# Side-chain replacements in a minibinder against yeast CYC2

A tyrosine projects from a strand of the target, offering a ring to pack against and a hydroxyl for hydrogen bonding. The target is the FAD-binding FR-type domain of CYC2, a cytochrome c mitochondrial import factor from Saccharomyces cerevisiae.

Target sequence: SYFVKYKISHKRDIDSSHFLLEVTPLFKQKVNIWSLMTAENLWSVEIKQPEVMVVRNYTPLPLKFNPASKEIEILKDGDNADGKLSFYIKKYENGEVARWLHHLPKGHIIEIRGPFIDYEFP

Starting 93-residue minibinder: MAKDITLGMHMIPVRSPEGEAIHIIALAFDKNGNSISYMKPVNLNDGKSLKEKAIEALEAYKAQLEKWRKNGAKGLDAAIEVAQEKIEEVKAE

The predicted pose of the binder on its target:
Amino acid sequence: SYFVKYKISHKRDIDSSHFLLEVTPLFKQKVNIWSLMTAENLWSVEIKQPEVMVVRNYTPLPLKFNPASKEIEILKDGDNADGKLSFYIKKYENGEVARWLHHLPKGHIIEIRGPFIDYEFP
Amino acid sequence: MAKDITLGMHMIPVRSPEGEAIHIIALAFDKNGNSISYMKPVNLNDGKSLKEKAIEALEAYKAQLEKWRKNGAKGLDAAIEVAQEKIEEVKAE
């Protein structure tokens, strides 16, 4: 698989060190990632930080931001979220990818690839 | 070996198909910032305390990690241990 371009579409701070991030594919994807994966298997995506060429694995959450209501919604069964991905992210003092993502404005382009079912915690 | 896994947890208002719900997101992070996330919708109006709701969500998270391990995911033992430690911590508060 290859890195696909997404734009930051919503960001919401939870506390001083945690935030929610929603990203939207820049172009409509032929295969929707939510159609490929189920909650029965652990899966992740890689988000690339290009300045230091580092990737980090994140598990997307089944959430989307509704801009009309200003609410976060849980995806219903069968909802493909138009390919959007949502993440719950902790900022570490020395966590380069997480802090980079936190600083990026809405509309900024990032690169993501996946899904992966083989990521293994150390 | 498990020392580099930490757990984060919050209750965040969301809307579910059954109406408004609060959920608890629990995360296991390795030292490099890779993460496993989980959420469980929780009914704010079920009469349970915030402590009880947090314990239920953590137990559900632990159960989900155990299911993923049973289904072949690797490297989850430390995350499961951290989840159990957090459950015990919250119970003792």

That tyrosine, target Y88, meets binder H10, I25 and L27. The binder's first strand pairs with the backbone of target I72 and I74, its third with target N57, and its helices rest against target L42. However reasonable they look, all structures and binding effects here are computed, not measured. Each variant is made from the incumbent, the best design so far.

## F29R and L76Y

This variant is expected to be a weaker binder than the start, which stays. On the second strand, R29 trades packing against target K90 for a likely repulsion. Helical Y76 adds contacts with target F121 and Y119, but binder H10 loses its hydrogen bond to target D15. Either replacement could be responsible.

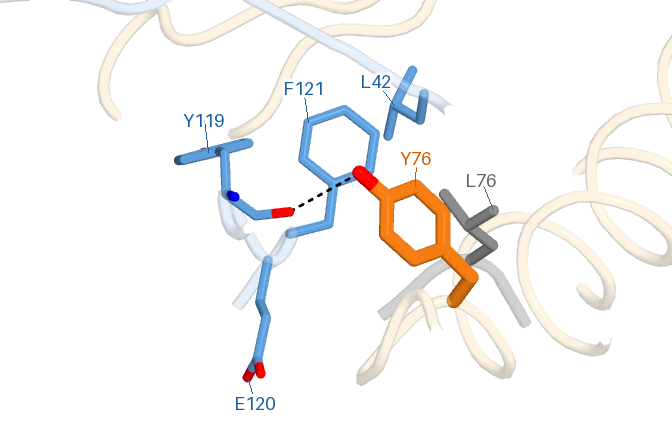
L76Y, with the old side chain gray, the new one orange, and target L42, Y119, E120 and F121 blue. In every panel, a dashed line is a polar contact in that particular model; some don't hold up in repeat predictions, and the text doesn't count them.

## R15K and L27M

R15K with L27M is also expected to give a weaker binder and is dropped. On the first strand, K15 keeps the backbone pairing and the salt bridge to target E71, while M27 still lies against target Y88. The contacts do not explain the decline.

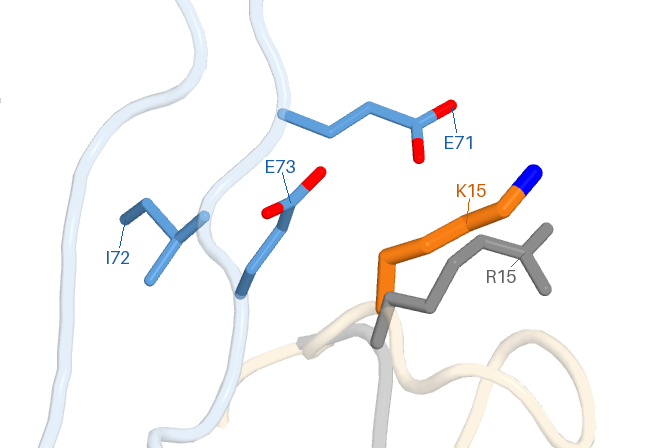
R15K beside target E71, I72 and E73.

## F29A and L50I

The expected result is a stronger binder, which becomes the incumbent. A29 gives up packing on target K90 and Y92, while binder T6 reaches that lysine and the M9 backbone bonds to target Y88. Removing the ring may let the first strand settle closer. Helical position 50 has no lasting target contact either way, but could contribute indirectly.

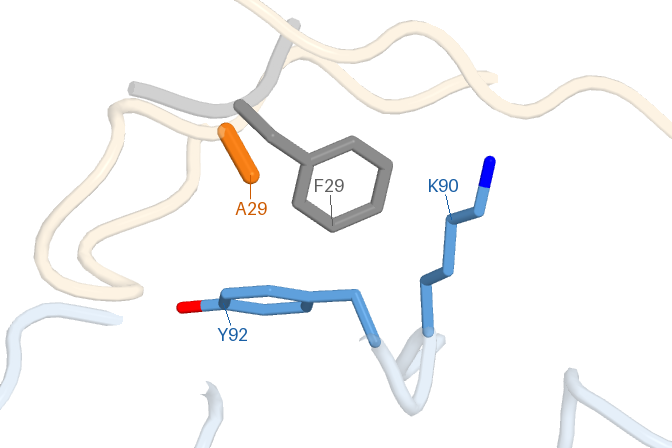
F29A beside target K90 and Y92.

## G8S and Y38W

Together these are expected to make a stronger binder, and both carry forward. Where G8 on the first strand only grazes target H18, serine packs and hydrogen bonds. Position 38, on the third strand, merely brushes target L61 with either ring. Serine seems the likelier contributor, though no variant isolates it.

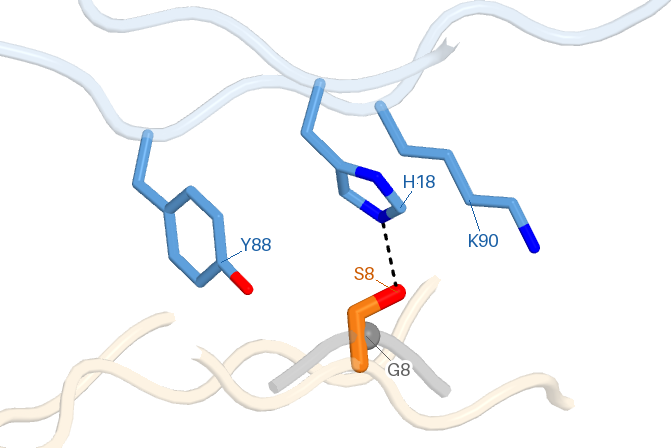
G8S among target H18, Y88 and K90.

## R15F and S35T

Expected binding is about the same, so the incumbent stays. F15 loses the salt bridge to target E71 but keeps the backbone pairing. On the third strand, T35 adds packing against target Y58, plausibly through its extra methyl.

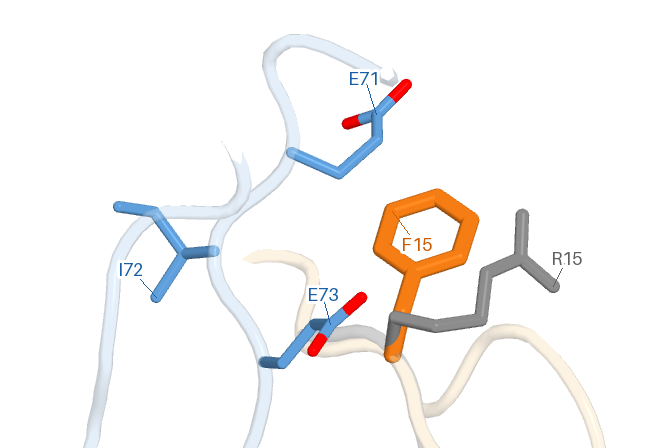
R15F beside target E71, I72 and E73.

## H10I

With H10I alone, the design is expected to be a far weaker binder and is discarded. Histidine on the first strand hydrogen bonds to target D15 and Y88. Isoleucine packs on target I14 and Y88, but its side chain cannot form such bonds, and neighbouring M9 loses its backbone bond too. The site probably needs a polar partner.

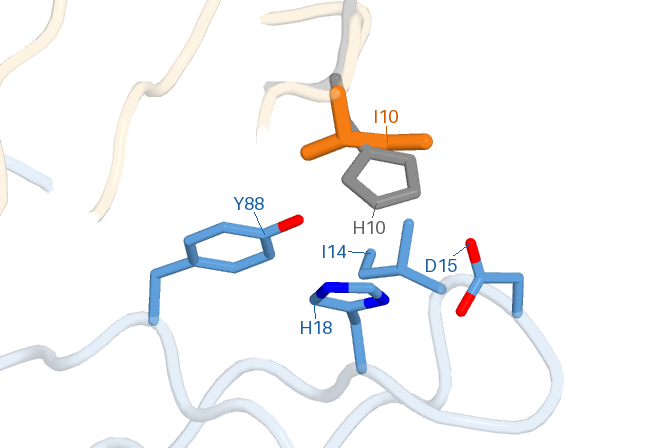
H10I among target I14, D15, H18 and Y88.

## S37R and M39F

This pair is expected to yield a much weaker binder, and neither is kept. On the third strand, S37 touches target L61, whereas R37 also reaches target Y58, T59 and Y88. F39 exchanges target L63 for I74. Binder V14, L27 and A28 lose contacts, suggesting that the added bulk disturbs the sheet's fit.

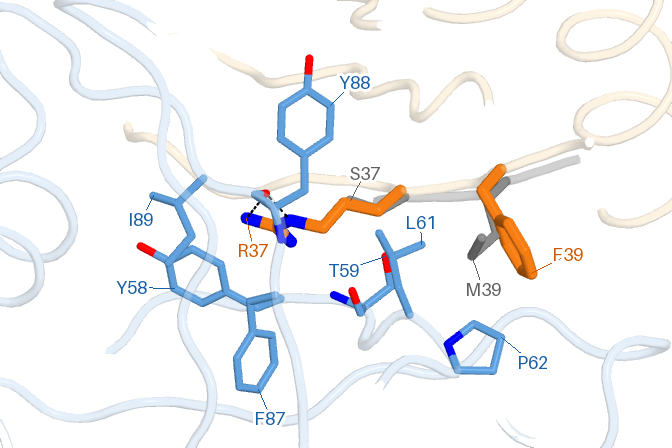
S37R and M39F near target Y58, T59, L61, P62 and Y88.

## D30E

D30E is expected to produce a stronger binder and joins the incumbent. Aspartate on the second strand lies against target F121 and P122; glutamate instead packs on and hydrogen bonds to target Y92, which loses its bond with binder T6. Binder S8, H10 and I12 also gain packing, so the benefit may lie in how the whole sheet sits.

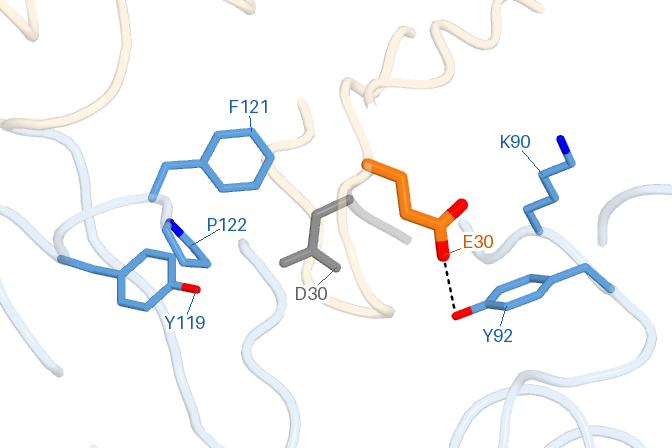
D30E among target Y92, F121 and P122.

## P17R

Predicted binding hardly moves with P17R, and proline stays. In this loop, arginine retains contact with target I74 and K76 and adds a bond to the L75 backbone and a salt bridge to D77. The cost of ordering a flexible side chain may offset these.

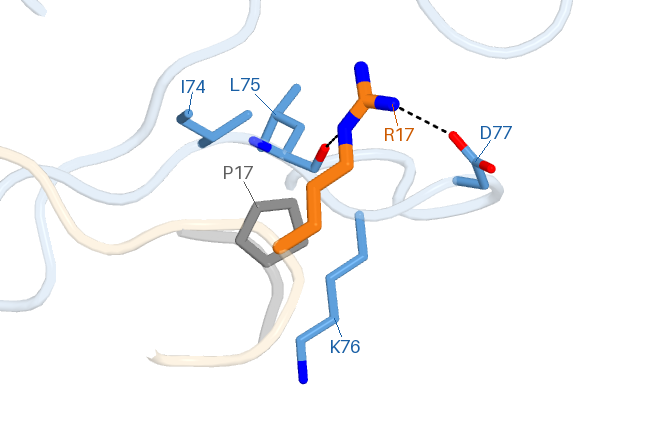
P17R along target I74, L75, K76 and D77.

## R15N and Q64R

The variant is expected to be a comparable binder and is not adopted. N15 keeps the strand pairing without the salt bridge to target E71. On the first helix, R64 bonds to the backbone of target A39, as glutamine does.

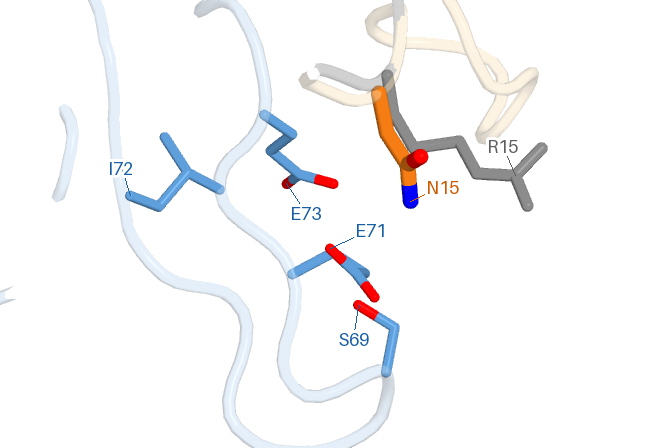
R15N beside target E71, I72 and E73.

## K31M and A79K

No real change in binding is expected, and the incumbent holds. On the second strand, M31 preserves packing on target F121 and P122 but loses the bond to the latter's backbone. Helical K79 rests on target F121, which alanine scarcely reaches.

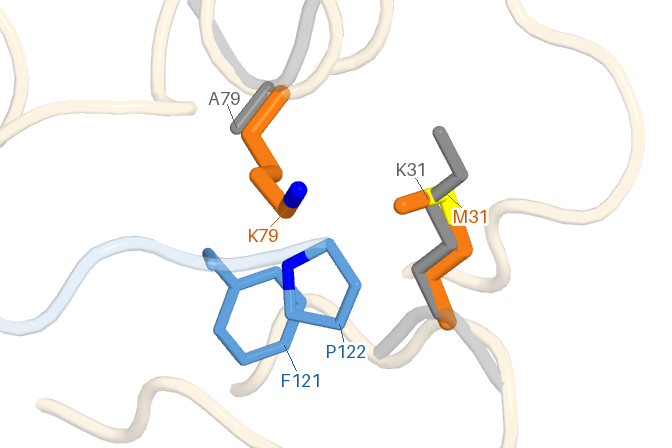
K31M and A79K near target F121 and P122.

## M9V

M9V is expected to bind neither more strongly nor more weakly, so methionine remains. This position bonds to target Y88 through its backbone, which valine supplies equally well.

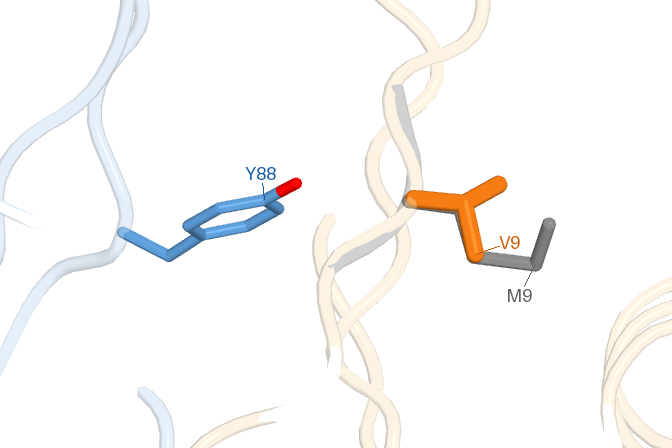
M9V beside target Y88.

## E30A and A79Q

These leave expected binding level and are set aside. A30 still packs on target Y92 without the hydrogen bond, and position 79 stays marginal to target F121. Glutamate's bond therefore looks dispensable, though new contacts from binder N34, S37 and K74 may compensate.

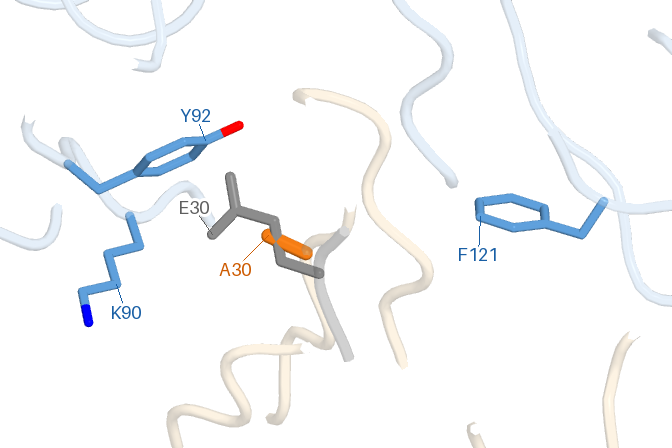
E30A near target K90, Y92 and F121.

## M39I and K74R

A similar binder is expected, leaving the incumbent in place. I39 holds target L61, P62 and L63 but loses I74. In its loop, R74 adds a salt bridge to target E120, with no net benefit for the pair.

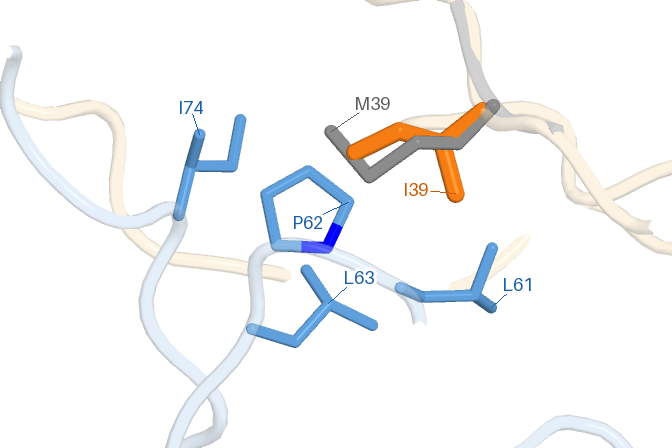
M39I against target L61, P62, L63 and I74.

## P17A and K74I

Predicted affinity is essentially unchanged, and neither loop replacement is retained. A17 keeps target K76 but loses target I74. Binder position 74 still packs on target E120 and pairs with the F121 backbone, so its charge appears unnecessary.

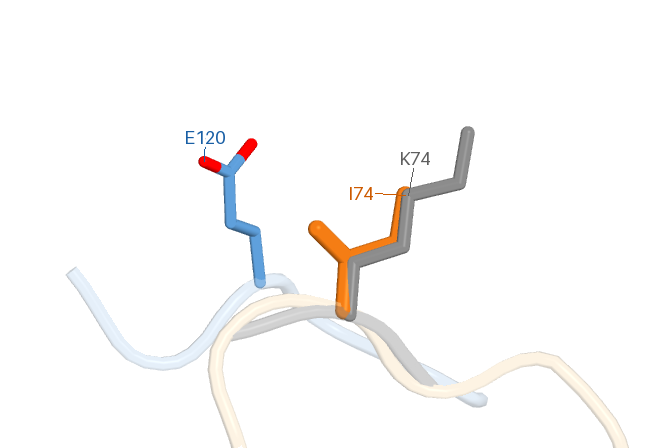
K74I beside target E120.

## H10Q and I12T

This variant is expected to roughly match the incumbent, which stays. Q10 loses the hydrogen bonds to target Y88 but, unlike isoleucine, keeps the one to target D15, hinting that this bond matters more. T12 trades packing on target L20 for a bond to target R12, which may also compensate.

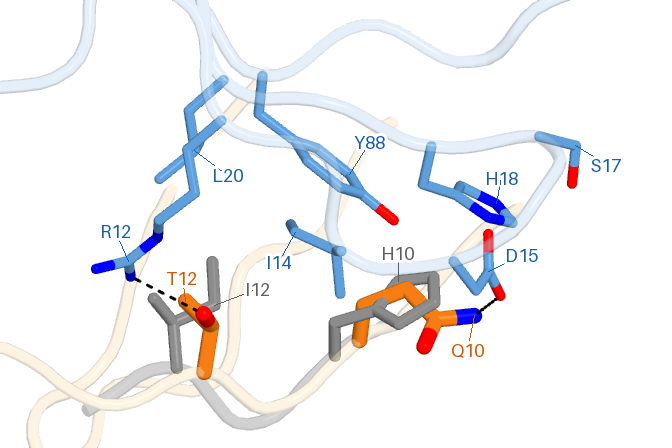
H10Q and I12T among target R12, I14, D15, H18 and Y88.

## S8E and M39Q

Expected binding again holds steady, and the pair is not kept. E8 preserves the bond to target H18 and adds a salt bridge to K90. Q39 covers target L61, P62 and L63 but misses I74. A gain and a loss could be cancelling.

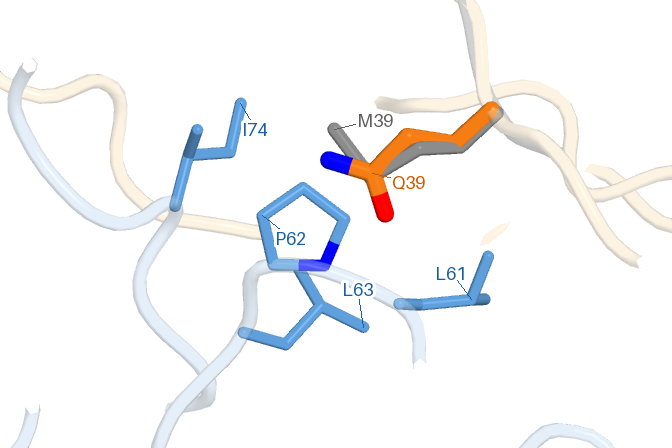
M39Q against target L61, P62, L63 and I74.

## P41Y

With P41Y, the design is expected to be an equivalent binder, and proline remains. From the third strand, tyrosine packs on target I74, which proline only skims, but that apparently adds little.

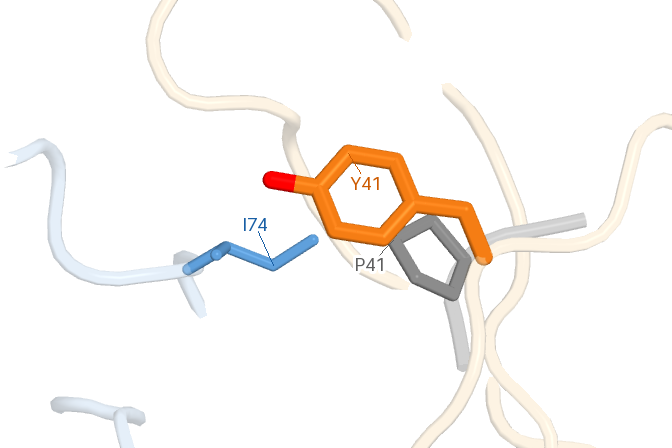
P41Y beside target I74.

## K67R and G72N

Little difference in binding is expected, so the incumbent stands. Helical R67 loses lysine's salt bridge to target E40, and N72 loses the loop's faint contact with target D118. Neither interaction seems essential.

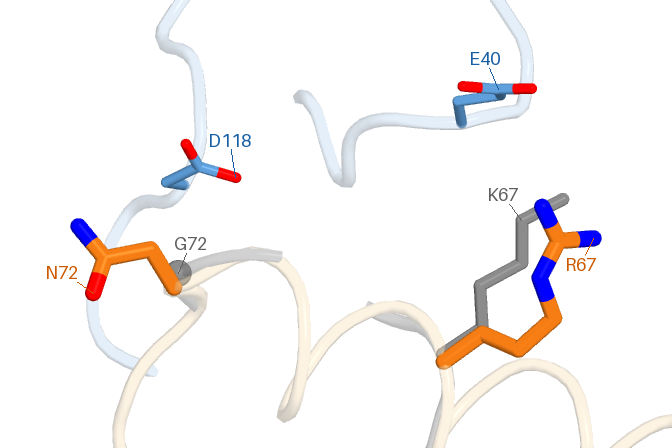
K67R and G72N near target E40 and D118.

## The resulting design

The overall best carries G8S, F29A, D30E, Y38W and L50I. It is expected to be a far stronger binder than the start, and its interface is predicted with confidence.

Final sequence: MAKDITLSMHMIPVRSPEGEAIHIIALAAEKNGNSISWMKPVNLNDGKSIKEKAIEALEAYKAQLEKWRKNGAKGLDAAIEVAQEKIEEVKAE

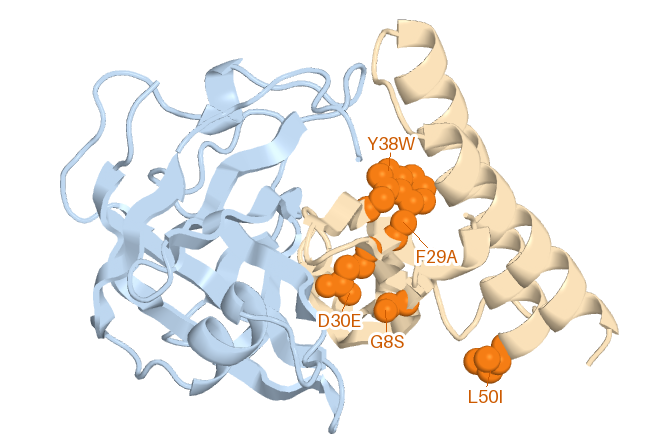
The final complex, with the target pale blue, the binder pale orange and side chains that differ from the start as orange spheres.

## What this target wants from a binder

The predictions favor backbone pairing from binder position 15 to target I72 and I74, from 35 to target N57 and T59, and from 74 to target F121. Hydrophobic packing accompanies it, with binder I36 and W68 on target L42, and M39 on target L61 through L63.

Around target Y88, they favor a side chain at binder position 10 that can hydrogen bond to target D15, and probably a polar partner for target H18 at 8. Alanine at 29 appears preferable to a large residue, though it arrives with a second replacement. At 30, glutamate is favored over aspartate, with alanine apparently tolerated.

The predictions argue against a purely aliphatic residue at 10, combined bulk at 37 and 39 and, less certainly, positive charge beside target K90. Variants with extra salt bridges from binder positions 8, 17 or 74 show no expected gain.